# Reading a binding surface: a minibinder for a mussel C1q domain

The surface this binder covers is a stretch of β-sheet and its neighbouring loops on a C1q domain-containing protein from Dreissena polymorpha. The binder, an 82-residue miniprotein, lays its first strand along a target strand and brings its third helix against the sheet's face. Nothing here is measured in a lab: the structures and the verdict on each change are computer predictions.

Target sequence: MRSRPFYEGRGYDPATGIFTASVAGLYMFTVQYCPFPASMVYLEITHEGKPLQRSYHYEKVYGVCVSMQTFAKVAMGEKVWVRSIYSGDLYHQEGYMWNSFAGFLVHL

Starting binder: MKKLLIEFFAFEESNGGGKKRPEVQYFNNEDLEEEAKETGKSLKEVVKERFDKLEERFRKSGNKTALATAQMAKKRALKRIE

Each candidate carries one or more substitutions and is compared with the parent, the best design up to that point.

## 1. Phe8Pro/Ser14Arg/Lys20Ala

Problem: What happens when Phe8Pro/Ser14Arg/Lys20Ala changes both binder strands at once?

Solution: The candidate scores far below the parent and has no reliable placement on the target. In the parent, Phe8 grazes target Gly103 and Phe104, Ser14 rests against target Trp98, and Lys20 makes no lasting contact. Proline lacks a backbone NH and suits strands poorly, so it is a plausible culprit, but the three effects cannot be separated.

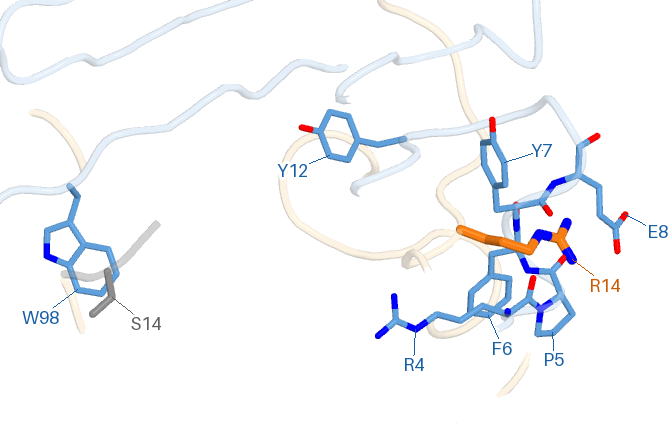
Ser14Arg, laid onto the parent's pose near target Tyr12 and Trp98, with the old side chain in gray, the new in orange and target residues in blue. Only one of the repeated predictions is pictured each time, with dashes for its possible hydrogen bonds; the description keeps to bonds found in a majority of the models.

## 2. Phe9His

Problem: Can Phe9His put a different ring in the first strand?

Solution: This substitution is expected to hurt. Phe9 nestles among target Tyr12, Phe19, Phe29, Phe101, Ala102 and Gly103. Histidine keeps most of these neighbours and the backbone hydrogen bond to Gly103, but it loses Tyr12 and the binder shifts. A smaller, polar ring probably suits this oily pocket less well.

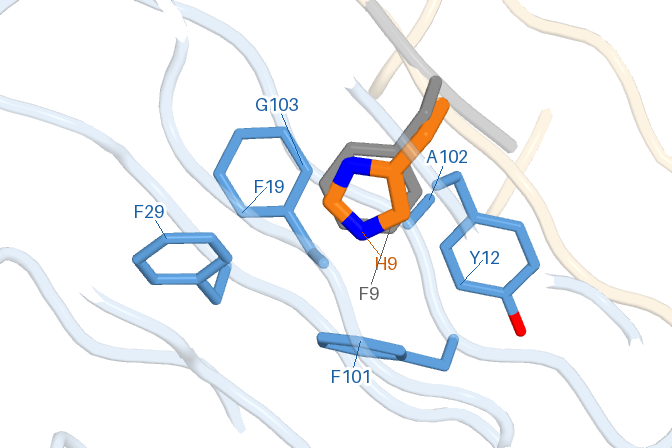
Phe9His among target Tyr12, Phe19, Phe29 and Phe101.

## 3. Phe9Leu

Problem: How does Phe9Leu, a nonpolar side chain without a ring, fare?

Solution: It underperforms badly in silico, and no dependable binding arrangement emerges. Hydrophobicity alone seems insufficient: branched leucine presumably cannot reproduce the broad, flat surface that phenylalanine offers the target's aromatic residues.

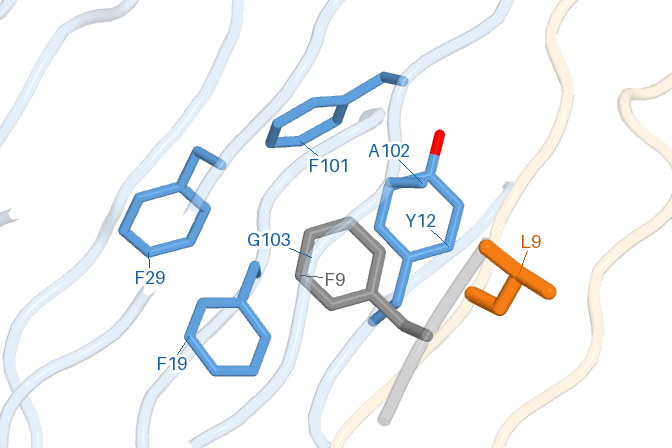
Phe9Leu with target Tyr12, Phe19, Phe29 and Phe101.

## 4. Asn63Gln

Problem: What does Asn63Gln do by lengthening an amide in the loop before the third helix?

Solution: The candidate scores below the parent. Asn63 lies against target Trp98 and hydrogen-bonds to target Ser100, whereas glutamine keeps only the Trp98 contact. The extra methylene likely carries the amide out of position, and a new contact between binder Glu7 and target Ala21 does not compensate.

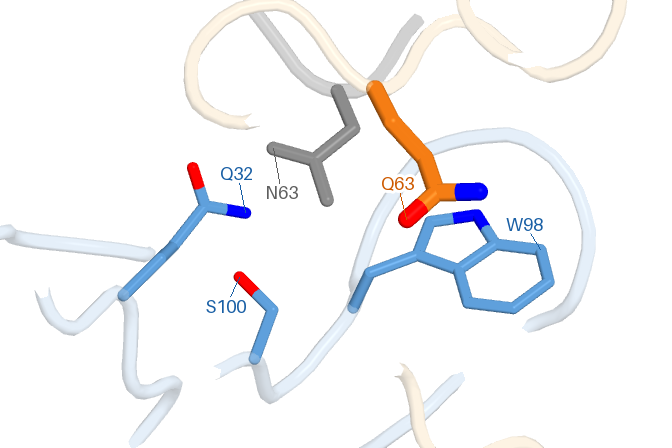
Asn63Gln near target Gln32, Trp98 and Ser100.

## 5. Val24Phe

Problem: Does the added bulk of Val24Phe matter in the second strand?

Solution: The prediction hardly moves, so the parent stays. Both side chains lean on target Tyr12 and Pro14, and binder Tyr26 now reaches that tyrosine too. There appears to be room for a ring here, but no reward for it.

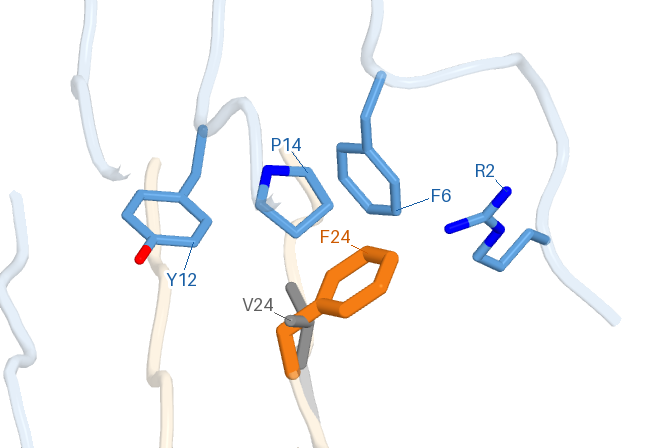
Val24Phe beside target Tyr12 and Pro14.

## 6. Phe8Tyr

Problem: What follows when Phe8Tyr adds a hydroxyl in the first strand?

Solution: This candidate outperforms the parent in silico and replaces it. Either ring only brushes target Gly103 and Phe104, while binder Glu7 picks up target Ala21. That contact also appears with the unfavourable Asn63Gln, so the contacts leave the gain unexplained.

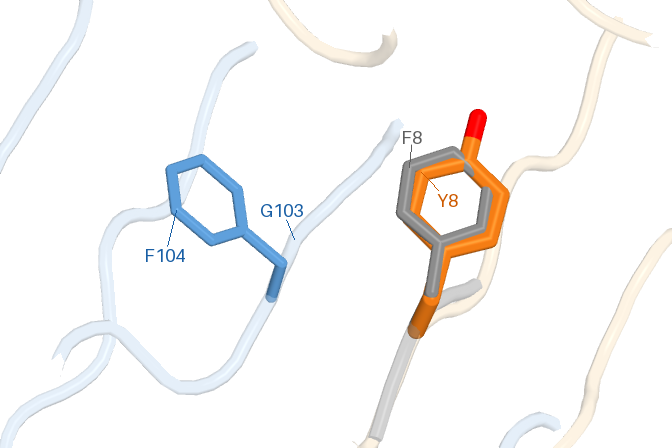
Phe8Tyr next to target Gly103 and Phe104.

## 7. Thr65Phe

Problem: How does the third helix respond to the large ring of Thr65Phe?

Solution: The change is expected to hurt severely. Thr65 sits against target Thr30 and Gln32 and hydrogen-bonds to the latter. Phenylalanine also reaches target Val31, Ser67 and Ser100, but forfeits that bond, and binder Ser61 loses its backbone hydrogen bond to target Trp98. Touching more residues need not mean fitting better: the ring probably crowds a largely polar patch.

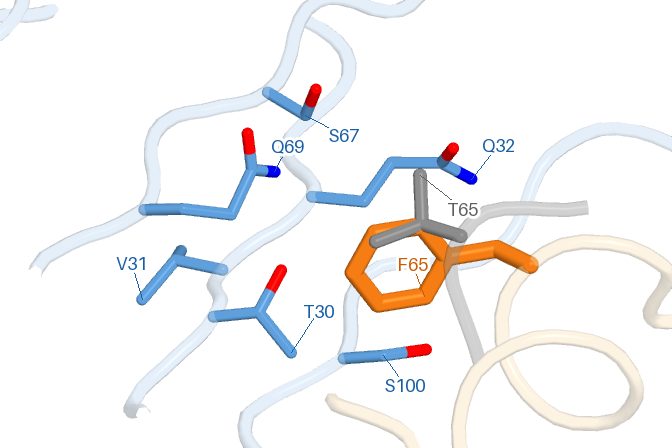
Thr65Phe among target Thr30, Val31, Gln32, Ser67 and Ser100.

## 8. Asn15Lys

Problem: What does Asn15Lys achieve with a positive charge late in the first strand?

Solution: The candidate scores level with the parent and is not kept. Asparagine skims target His92, and the longer lysine settles against it. This peripheral contact apparently counts for little.

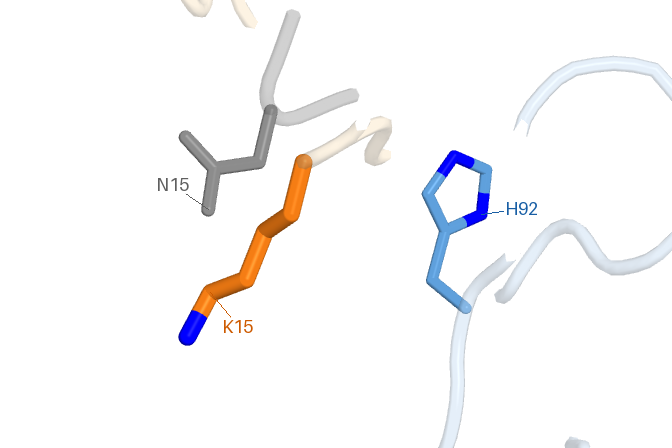
Asn15Lys beside target His92.

## 9. Ala10Gly

Problem: Does removing a single methyl group through Ala10Gly make a difference?

Solution: The result falls far below the parent. Both residues make only glancing contact with target Phe101 and Ala102. Elsewhere, binder Thr65 leaves target Thr30, and binder Glu7 gains a hydrogen bond to the backbone of target Val23. These shifts hardly explain so large a drop; more likely, flexible glycine loosens the strand that must pair with the target.

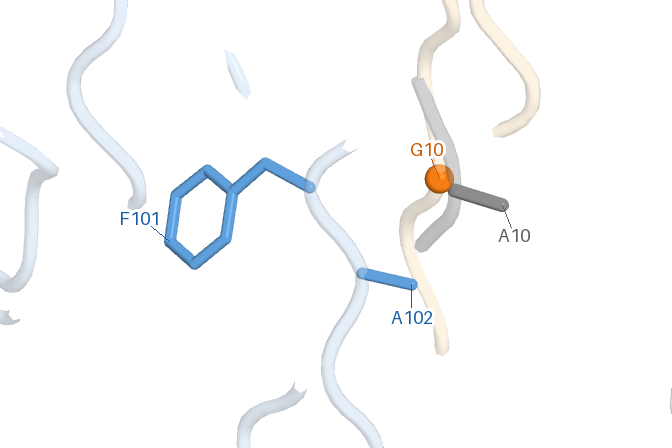
Ala10Gly opposite target Phe101 and Ala102.

## 10. Pro22Glu

Problem: What comes of Pro22Glu in the second strand?

Solution: It is expected to help, and the candidate becomes the parent. Proline has no stable target contact, and glutamate merely grazes target Arg2. Other binder residues gain more: Ser14 meets target His92, Glu23 meets target Trp98, and Asn63 hydrogen-bonds to target Gln32. Removing proline may let the strand settle, improving the fit indirectly.

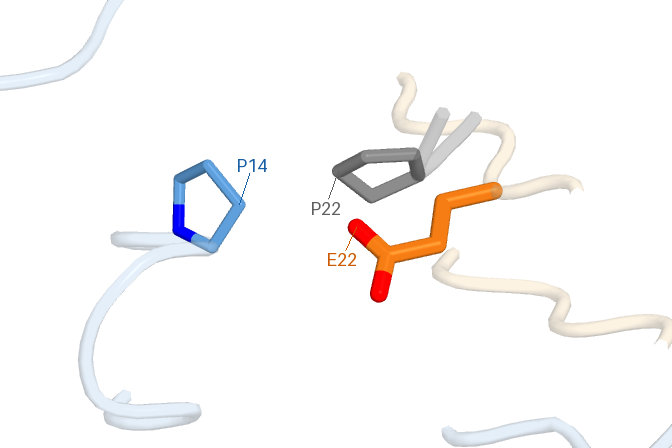
Pro22Glu with target Pro14.

## 11. Ala10Phe/Glu12Tyr/Arg76Met

Problem: How does Ala10Phe/Glu12Tyr/Arg76Met fare, with two new rings in the first strand and a charge removed from the third helix?

Solution: The combination underperforms in silico. Phe10 presses on target Ser100 and Ala102, Tyr12 of the binder keeps glutamate's contact with target Trp98, and Met76 lies on target Phe104, which arginine only skims. However, binder Ser14 and Glu23 lose Trp98, and binder Val24 loses target Tyr12. Added bulk may displace these neighbours, though no single substitution can be blamed.

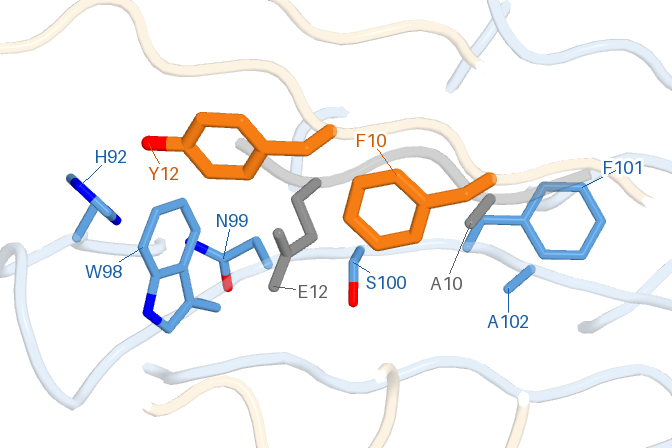
Glu12Tyr and Ala10Phe near target Trp98, Ser100, Phe101 and Ala102.

## 12. Phe9Tyr

Problem: What happens when Phe9Tyr keeps the ring and adds a hydroxyl?

Solution: The candidate scores far below the parent. Tyrosine retains target Phe19, Phe101 and the backbone bond to Gly103, but loses the packing against target Tyr12, Phe29, Ala102 and Gly103. A new hydrogen bond from binder Asn28 to target Ser22 does not rescue it. Together with histidine and leucine, this suggests a pocket that demands both phenylalanine's shape and its lack of polarity.

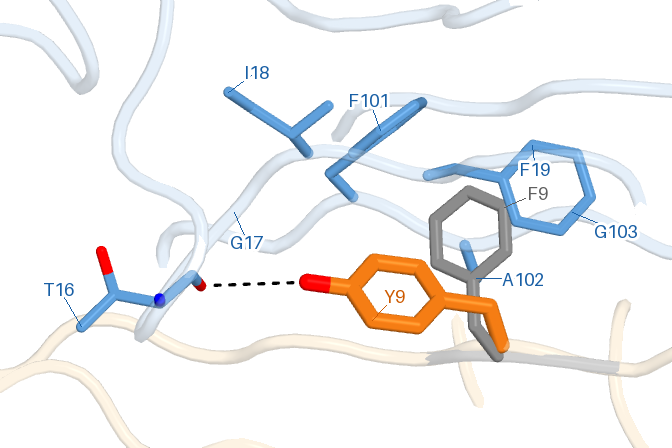
Phe9Tyr near target Phe19, Phe101, Ala102 and Gly103.

## 13. Glu7Leu

Problem: How does Glu7Leu, trading an acid for a hydrophobe early in the first strand, turn out?

Solution: A large loss is predicted. Glu7 hydrogen-bonds to target Tyr27 and to both the side chain and backbone of target Ser22. Leucine still touches target Phe19 and Tyr27 and keeps the backbone pairing with target Leu105, but its side chain cannot accept hydrogen bonds. Losing that polar network is the likeliest cause.

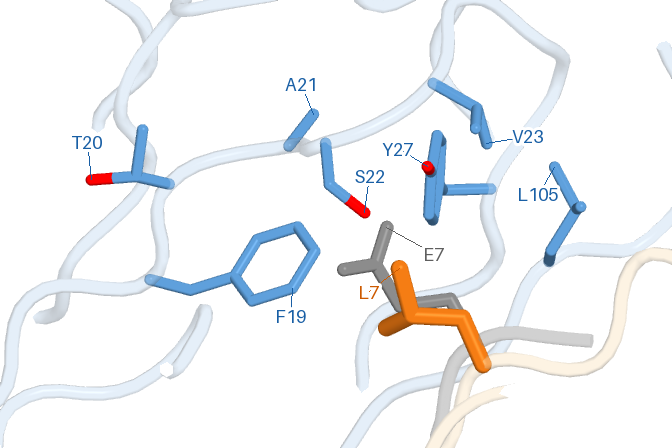
Glu7Leu among target Phe19, Ser22, Tyr27 and Leu105.

## 14. Gly16Lys

Problem: What is the effect of Gly16Lys at the end of the first strand?

Solution: The candidate scores above the parent and is carried forward. Glycine brushes target His92, while lysine lightly touches target Gln93 and Glu94. Attraction to Glu94 or a less flexible backbone could contribute, but such faint contacts establish neither.

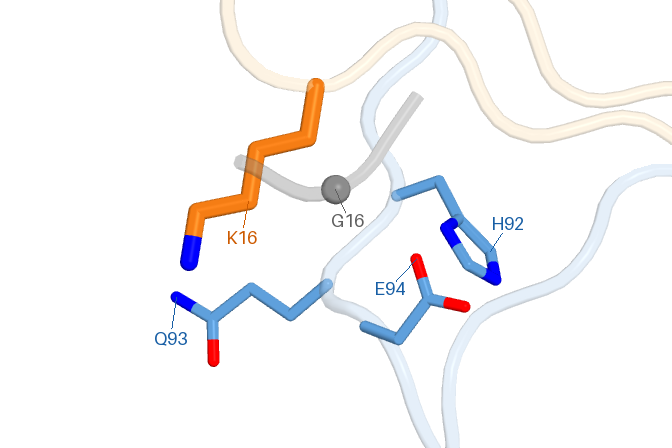
Gly16Lys near target His92, Gln93 and Glu94.

## 15. Glu7Ile/Tyr8Phe/Glu13Trp

Problem: What results when Glu7Ile/Tyr8Phe/Glu13Trp makes the first strand more hydrophobic?

Solution: It underperforms by a wide margin in silico. Ile7 lacks glutamate's hydrogen bonds to target Ser22 and Tyr27, and Phe8 remains marginal. Trp13 keeps its backbone bond to target Asn99 and spreads over target Tyr12, Asn99, Ser100 and Phe101. The binder shifts, with Phe9 losing target Tyr12 and both Ser14 and Glu23 losing target Trp98. The resemblance to Glu7Leu points toward position 7, although the other substitutions may contribute.

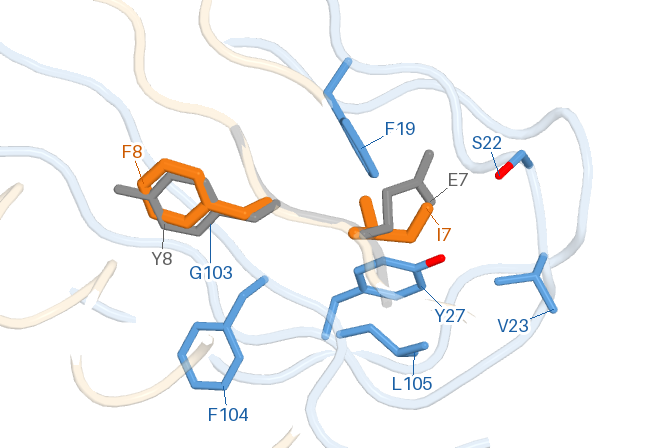
Glu7Ile and Tyr8Phe with target Ser22, Tyr27, Gly103 and Phe104.

## 16. Tyr8Phe/Ala10Ser/Phe11Tyr

Problem: What does Tyr8Phe/Ala10Ser/Phe11Tyr do by redistributing hydroxyls along the first strand?

Solution: There is no clear predicted change, and the parent stands. Phe8 and Ser10 rest more firmly on target Phe104 and Ala102, respectively, and binder Lys16 settles on target Glu94. Tyr11 preserves the contact with target Tyr12 and the backbone bond to target Phe101. These conservative changes seem tolerated together, though small gains and losses could cancel.

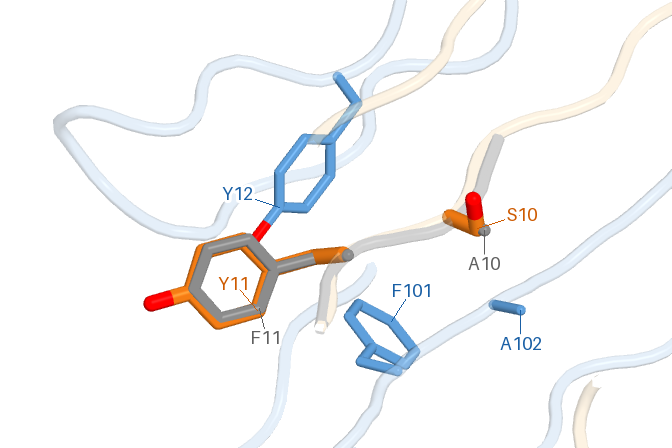
Phe11Tyr and Ala10Ser near target Tyr12, Phe101 and Ala102.

## 17. Leu5Lys/Asn15Glu/Arg76Val

Problem: How does Leu5Lys/Asn15Glu/Arg76Val fare, altering charges in the opening loop, first strand and third helix?

Solution: The set is expected to help and gives a new parent. Leu5 only skims target Leu105 and Leu108, whereas Lys5 lies against target Val23 and Leu108. Position 15 exchanges a faint touch on target His92 for one on target Glu94. Val76 keeps arginine's contact with target Val106 and adds target Phe104. A compact hydrophobe plausibly suits that nonpolar patch, but the credit belongs to the set.

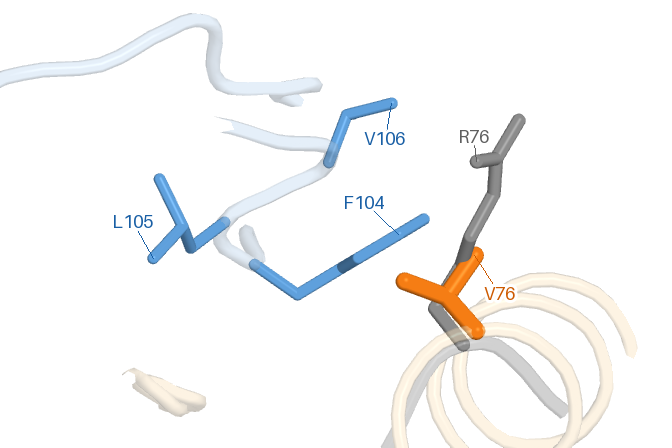
Arg76Val against target Phe104, Leu105 and Val106.

## 18. Glu23Ser

Problem: Does shortening a second-strand side chain through Glu23Ser matter?

Solution: The candidate roughly ties with the parent, which is retained. Serine gives up glutamate's contact with target Trp98, while the backbone of binder Ser61 regains a hydrogen bond to that tryptophan. The Glu23 contact therefore looks dispensable, and its loss in earlier candidates probably does not explain their decline.

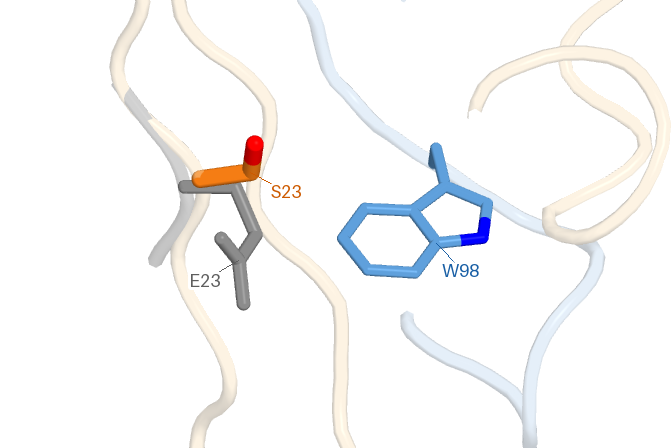
Glu23Ser beside target Trp98.

## The resulting design

The best design combines Leu5Lys/Phe8Tyr/Asn15Glu/Gly16Lys/Pro22Glu/Arg76Val. It scores far above the starting binder, and its interface is predicted with confidence.

Final binder: MKKLKIEYFAFEESEKGGKKREEVQYFNNEDLEEEAKETGKSLKEVVKERFDKLEERFRKSGNKTALATAQMAKKVALKRIE

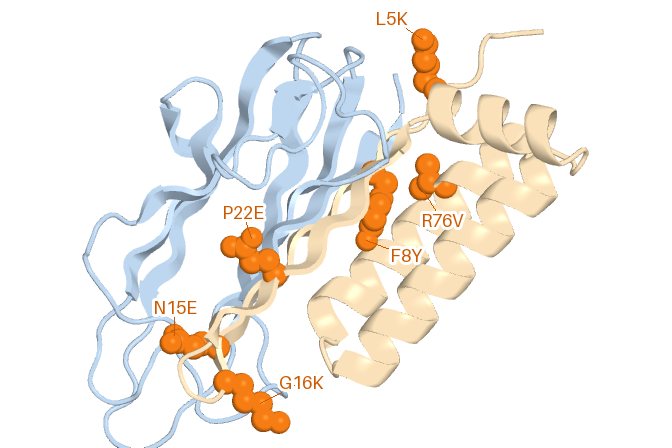
The whole final complex, with the target in pale blue, the binder in pale orange and side chains that differ from the start as orange spheres.

## What this target wants

The predictions favor an intact binder strand, with positions 7, 9, 11 and 13 pairing through their backbones with target Leu105, Gly103, Phe101 and Asn99. Position 9 calls for phenylalanine in the aromatic pocket, and position 7 for glutamate to hydrogen-bond with target Ser22 and Tyr27.

On the sheet's face, the predictions favor short polar side chains at binder Asn63 and Thr65, near target Gln32 and Ser100. Farther along, binder Thr69, Met72, Ala73 and Val76 cover target Phe104 and its neighbours with mostly nonpolar surface, although none is tested alone. Binder positions 15, 23 and 24 appear more forgiving, and the modelled gains come from the margins, including replacement of Gly16 and Pro22.

The changes to avoid, by these predictions, are histidine, leucine or tyrosine at position 9, a hydrophobe at 7, glycine at 10, a longer amide at 63, a bulky ring at 65 and, less certainly, proline within the pairing strand.